The target was an Xcc1710-like domain-containing protein from Pseudomonadota.

Target sequence: MKLHQTPRPTIPLITGFGDGYLQIGERRVTRSVLIGPGVLREDWGRSALAQLTSDDFADIVAMQVQILLLGTGPNQQFPHPSLLRTLIAAGIGVEVMDTLAAARTYNILVAEGRAVAAALLLPDAAP

Starting minibinder sequence: GVVRFSEREDLRIALRSALERLAARHPRIGDREIERLEREVAREAKRGASPAEQLDIAREVAREFLAQ

Each reported effect rests on a computed assessment of the interface in a predicted structure, and nothing was measured.

## Candidate 1: Leu11Ala and Ala52Trp

Leu11, in the binder's first helix, packed against target Ile108. Ala52, in its third helix, touched target Glu112 and hydrogen-bonded to it through the backbone. The double mutant underperformed the starting design in silico, so that design remained the incumbent. No reliable binding mode emerged. Alanine may have left a gap, or tryptophan may have crowded a close approach, but the two effects could not be separated.

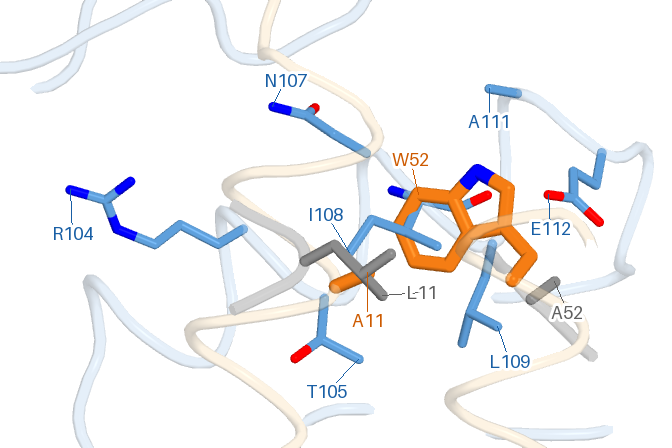
Leu11Ala and Ala52Trp overlaid on the earlier pose near target Ile108 and Glu112, with old side chains in gray, new ones in orange and target residues in blue. Each close-up shows one of several predicted models, with close polar atoms joined by dashes; a bond that most other predictions lack is treated as absent in the text.

## Candidate 2: Val2Ala and Leu11Tyr

Val2, in the binder's N-terminal loop, rested on target Gly16 and Tyr21, while binder Leu11 lay against target Ile108. Together the mutations were predicted to destabilize the complex and were dropped. The binder's placement became uncertain. Shrinking one hydrophobic side chain and making another bulkier and more polar could each have spoiled the fit.

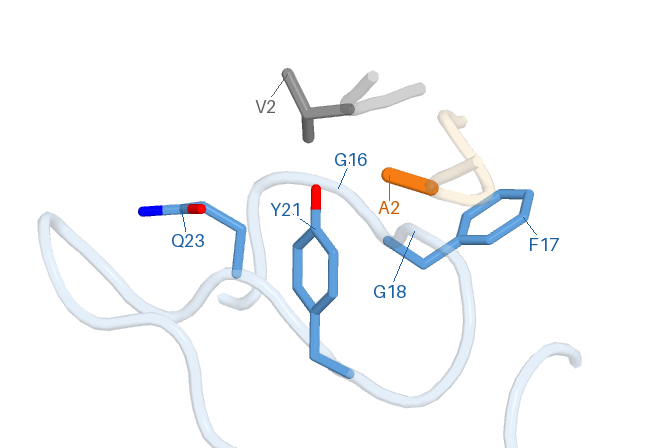
Val2Ala overlaid on the earlier pose, beside target Gly16 and Tyr21.

## Candidate 3: Phe5Trp

Binder Phe5 reached from the N-terminal loop into a site formed by target Ile14, Thr15, Gly16, Phe17, Ala103 and Arg104, and made a backbone-to-backbone hydrogen bond with Thr15. Tryptophan underperformed in silico and was not kept. The complex had no dependable pose, which suggested that a site suited to a phenyl ring could not readily take the larger indole.

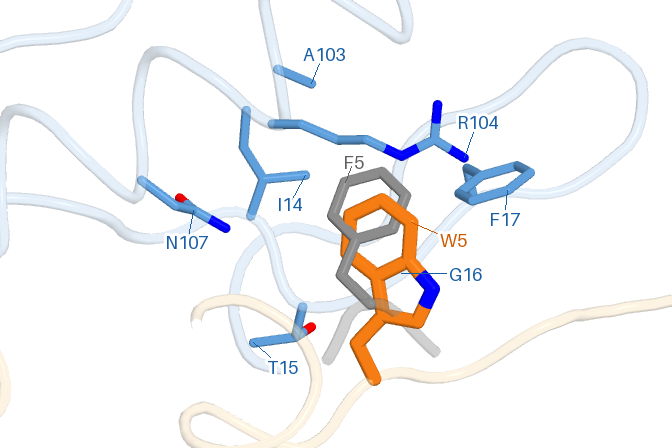
Phe5Trp among target Ile14, Thr15, Phe17, Ala103 and Arg104.

## Candidate 4: Val2Leu and Glu40Ala

Binder Val2 contacted target Gly16 and Tyr21, whereas Glu40, in the binder's second helix, had no persistent contact with the target. The pair was predicted to destabilize the complex, and the incumbent stood. The docking was too uncertain to yield contacts. Leucine may have fitted less well than the compact valine, though an indirect effect of losing Glu40 remained possible.

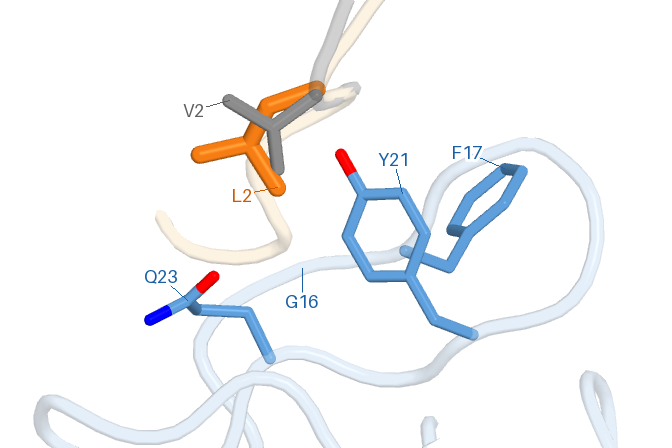
Val2Leu near target Gly16, Phe17 and Tyr21.

## Candidate 5: Val3Ser and Glu53Lys

Val3, in the binder's N-terminal loop, packed on target Phe17, and their backbones shared a hydrogen bond. Glu53, in the binder's third helix, only grazed target Glu112 and Arg114. In silico this candidate underperformed, and it was discarded. It found no well-defined position on the target. Serine offered less nonpolar surface to Phe17, and lysine put a positive charge near Arg114; either might have contributed.

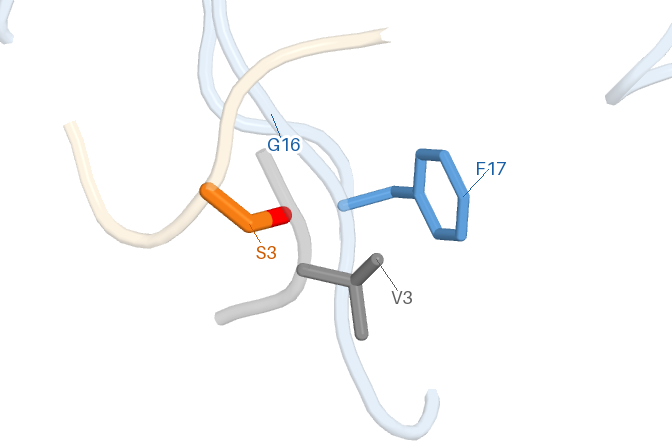
Val3Ser beside target Gly16 and Phe17.

## Candidate 6: Ile13Lys and Ala52Thr

Ile13, in the binder's first helix, leaned on target Arg104, and binder Ala52 sat against target Glu112. The combination was predicted to destabilize the complex, leaving the starting design in place. No trustworthy pose was obtained. Charge repulsion from Arg104 and crowding by the branched threonine were both plausible causes.

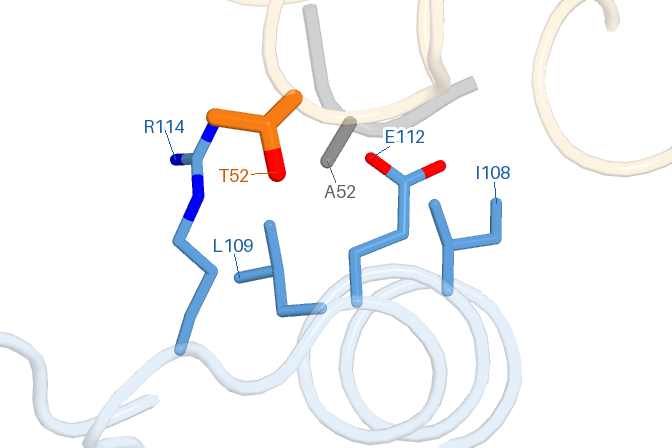
Ala52Thr overlaid on the earlier pose, near target Ile108, Glu112 and Arg114.

## Candidate 7: Arg21Ser

Arg21, in the binder's first helix, packed on target Gln76 and Met97 and formed a salt bridge with target Glu95. The serine variant outperformed the incumbent in silico by a wide margin and replaced it.

Ser21 packed on target Glu95 and Val96 and hydrogen-bonded to the backbone of Val96, a strand residue. Other contacts appeared along the binder: Ile13 met target Ala101, Ser17 met target Met97, and Ala24 met target Phe78. Binder Asp10 lost its contact with target Ile108. The short side chain probably let the helix settle closer, with its hydroxyl anchoring it to the strand, and this appeared to be worth more than the salt bridge.

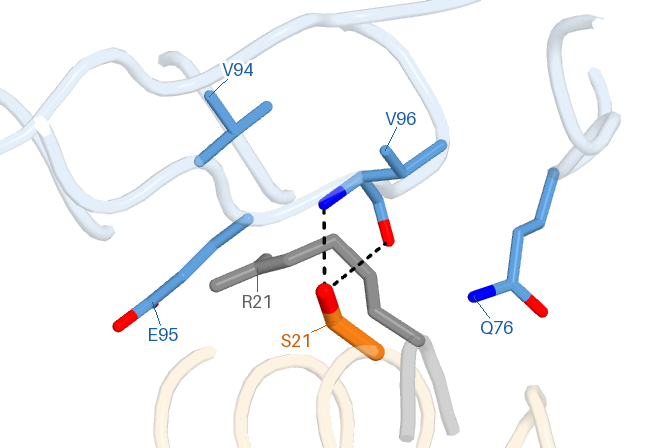
Arg21Ser near target Gln76, Glu95 and Val96, with the old binder overlaid on the new pose.

## Candidate 8: Ser21Met

The binder's newly introduced Ser21 touched target Glu95 and Val96 and hydrogen-bonded to the Val96 backbone. Methionine was predicted to destabilize the complex, so serine stayed. Met21 retained both packing contacts but lost the hydrogen bond. With arginine and methionine both behind serine, the position seemed to favor a short hydroxyl-bearing side chain over a long one, charged or not.

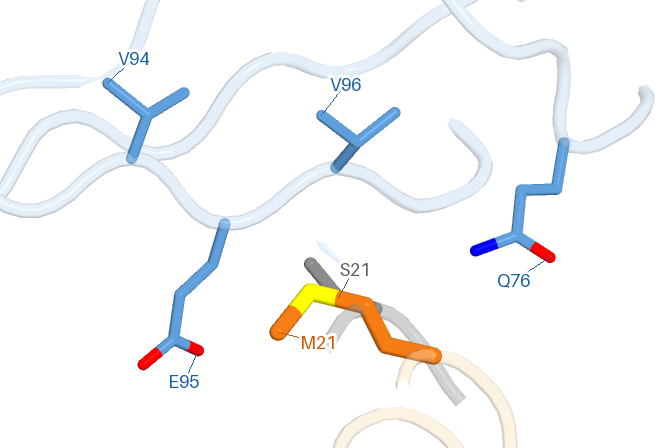
Ser21Met beside target Glu95 and Val96.

## Candidate 9: Leu11Ile

Binder Leu11, which packed on target Ile108, was exchanged for its isomer. The candidate underperformed heavily in silico and was rejected. Ile11 still touched Ile108, but further along the helix binder Ser21 lost its packing on target Glu95, and binder Arg25 picked up target Phe78. Branching closer to the backbone may have nudged the helix, although these modest changes did not fully explain so large a loss.

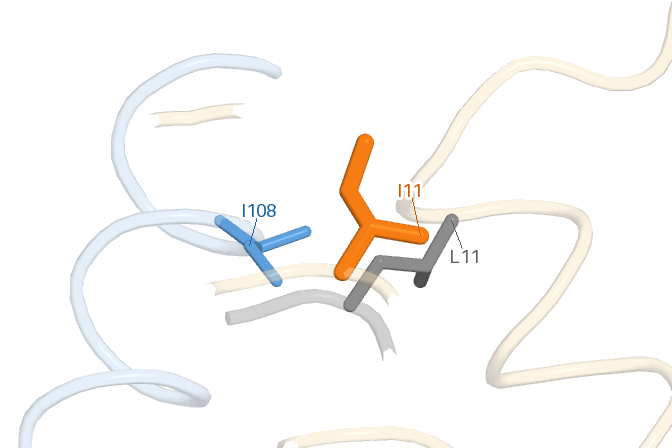
Leu11Ile next to target Ile108.

## Candidate 10: Ala18His

Ala18, in the binder's first helix, made only marginal contact with target Glu95 and Met97. Histidine was predicted to destabilize the complex strongly, and the incumbent held. His18 packed on Glu95, and binder Arg25 reached target Phe78. However, binder Ile13, Ser17 and Ser21 lost their packing on target Ala101, Met97 and Glu95, respectively. All three contacts had arrived with Arg21Ser, so the ring probably acted as a wedge that undid the close approach.

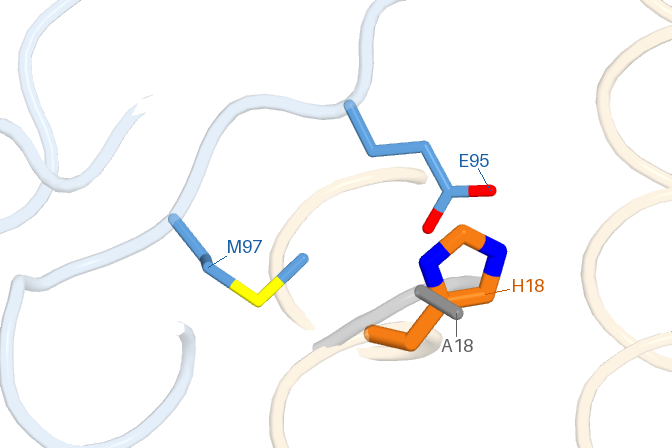
Ala18His near target Glu95 and Met97.

## Candidate 11: Glu20Arg

Glu20, in the binder's first helix, just brushed target Gln76. Reversing its charge was predicted to stabilize the complex, and this candidate became the incumbent, carrying Arg21Ser with it. Arg20 only skimmed target Gln76 and Phe78, while binder Phe5 lost its packing on target Thr15. The contacts did not account for the gain. Longer-range electrostatics in the region of target Glu95 was one possibility.

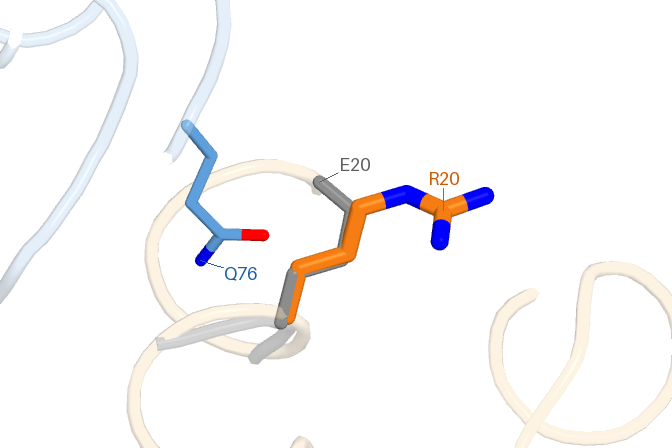
Glu20Arg beside target Gln76.

## Candidate 12: Ile13Lys

This mutation, previously paired with Ala52Thr, was now made alone. In the incumbent, binder Ile13 packed on target Ala101 and Arg104. Lysine underperformed sharply in silico and was not carried forward. It still touched Arg104, but placed a positive charge close to that residue's own and no longer contacted Ala101. Binder Phe5 regained target Thr15. Repulsion and the loss of hydrophobic packing were the likely costs.

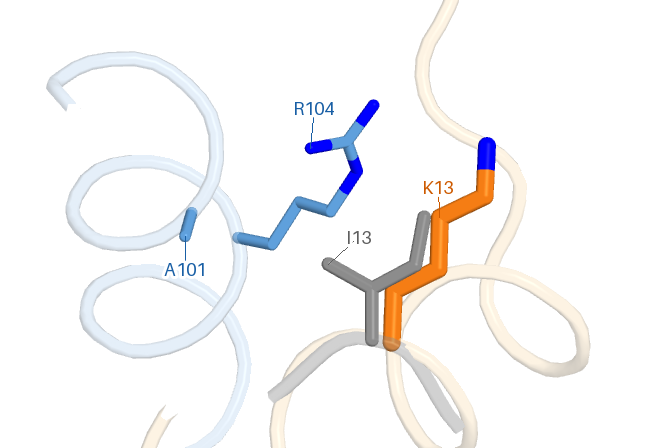
Ile13Lys near target Ala101 and Arg104.

## Candidate 13: Phe5Ile and Arg59Met

Binder Phe5 packed on target Ile14, Gly16, Phe17, Ala103 and Arg104 and kept its backbone hydrogen bond with target Thr15. Arg59, in the binder's third helix, formed a salt bridge with target Glu95. A large destabilization was predicted for the double mutant, which was set aside. The binder could no longer be placed with confidence. An aromatic anchor and a charge pair had been removed at once, so neither could be blamed alone.

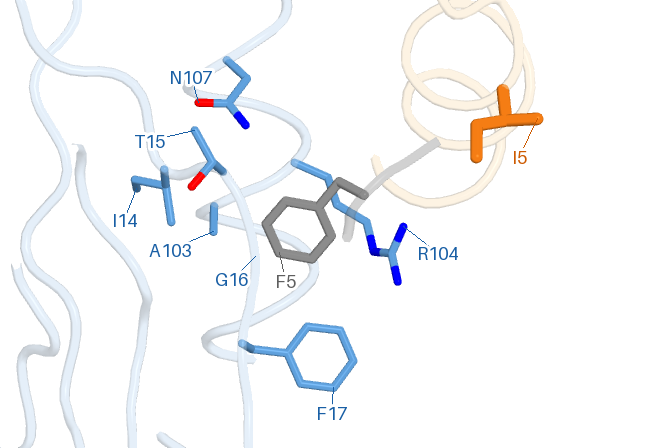
Phe5Ile overlaid on the earlier pose, among target Ile14, Phe17, Ala103 and Arg104.

## Candidate 14: Ala52Gly

Binder Ala52 packed on target Glu112 and Arg114, and its backbone hydrogen-bonded to Glu112. Glycine underperformed in silico, so alanine was retained. The hydrogen bond survived and binder Phe5 recovered target Thr15, but both packing contacts at position 52 vanished. The methyl group apparently filled useful space, and glycine may also have loosened the helix. The earlier tryptophan and threonine candidates hinted at little room for more, though each carried a second mutation.

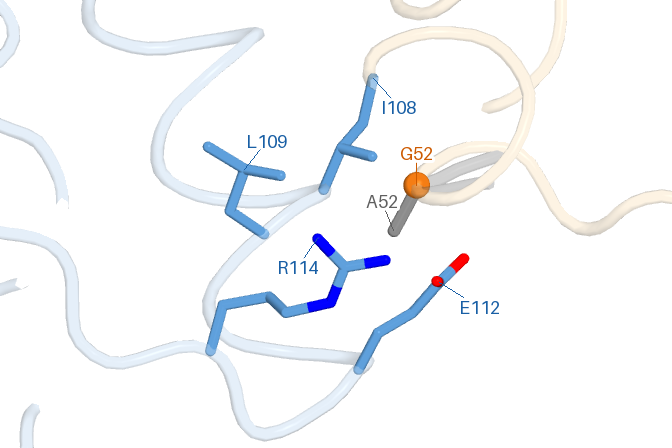
Ala52Gly near target Glu112 and Arg114.

## Candidate 15: Glu7Pro and Glu33Leu

Glu7 lay at the start of the binder's first helix and Glu33 in its second, and neither touched the target consistently. This pair outperformed the incumbent in silico, and both mutations were adopted. The new residues also made no lasting target contact, but binder Phe5 regained target Thr15 and binder Leu22 began to pack on target Glu95. The benefit was probably indirect. Proline can stiffen the start of a helix, and the pair removed two negative charges, but neither mutation was tested alone.

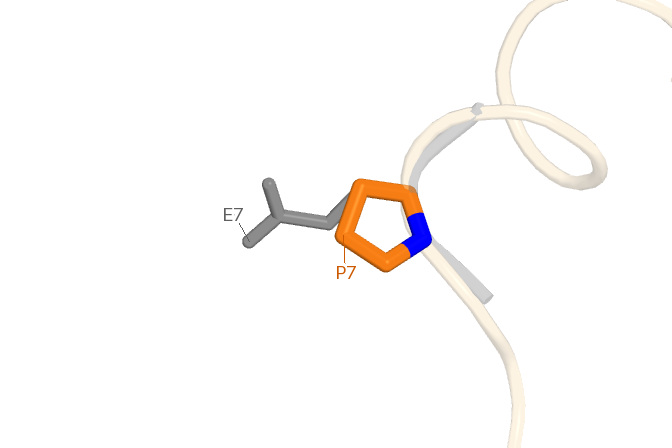
Glu7Pro, with no target residue close enough to be drawn.

## Candidate 16: Phe5Leu

Binder Phe5 again contacted target Ile14, Thr15, Gly16, Phe17, Ala103 and Arg104, with its backbone bonded to Thr15. Leucine was predicted to destabilize the complex severely, and the incumbent was kept. No convincing pose remained. Since tryptophan alone and isoleucine in a pair had also lost, the site appeared to need the size and flat shape of phenylalanine, with hydrophobicity alone insufficient.

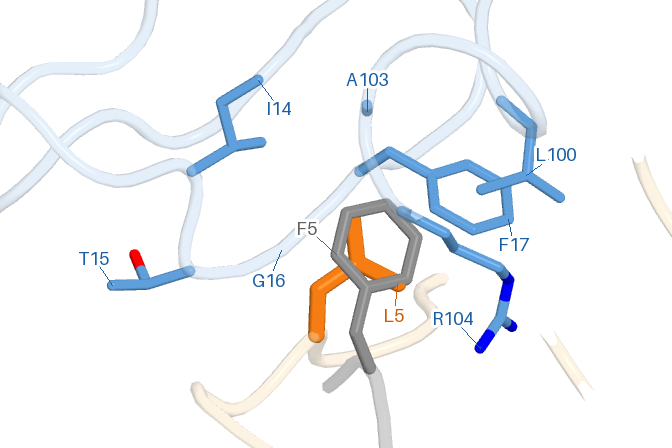
Phe5Leu among target Ile14, Phe17, Leu100, Ala103 and Arg104.

## The final design and what the target favored

The best design carried Glu7Pro, Glu20Arg, Arg21Ser and Glu33Leu. It far outperformed the starting design in silico, and its interface was predicted with confidence.

Final sequence: GVVRFSPREDLRIALRSALRSLAARHPRIGDRLIERLEREVAREAKRGASPAEQLDIAREVAREFLAQ

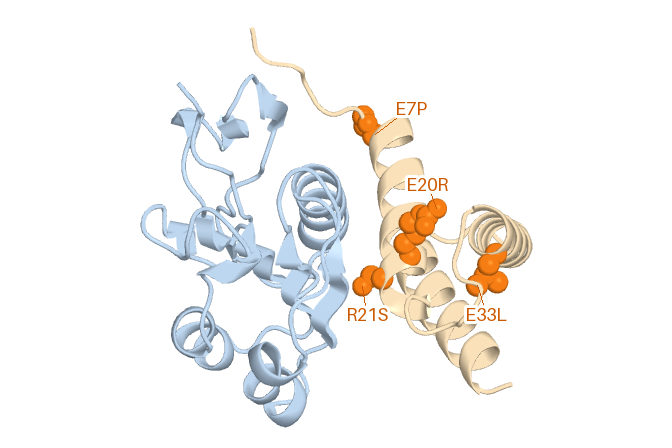
The whole final complex, with the target in pale blue, the binder in pale orange and the side chains that differ from the start as orange spheres.

The predictions favored an N-terminal loop laid along the target's Thr15 to Phe17 strand, with backbone hydrogen bonds from binder Val3 and Phe5 and a further hydrogen bond from binder Arg4 to Thr15. Phenylalanine was the preferred anchor at position 5. Valines at binder positions 2 and 3 supplied compact hydrophobic packing, though they were changed only in pairs with other mutations.

Along the first helix, the predictions favored leucine at binder position 11 against target Ile108 and an uncharged, hydrophobic side chain at 13 against target Ala101 and Arg104. Small residues suited the close approach to target Glu95, Val96 and Met97: alanine at binder position 18 and, above all, serine at 21 to bond with the Val96 backbone. Arginine at 20 and the Pro7 and Leu33 pair helped without substantial target contacts of their own.

In the third helix, binder Ala52 fitted against target Glu112 and Arg114, and binder Leu55 covered target Ile108 and Leu109. Salt bridges joined binder Asp10, Asp56 and Arg59 to target Arg104, Arg114 and Glu95, respectively, although none was tested in isolation. The predictions argued against replacing binder Phe5, putting isoleucine at 11, placing a positive charge at 13, adding bulk at 18 or 21, or removing the methyl group at 52.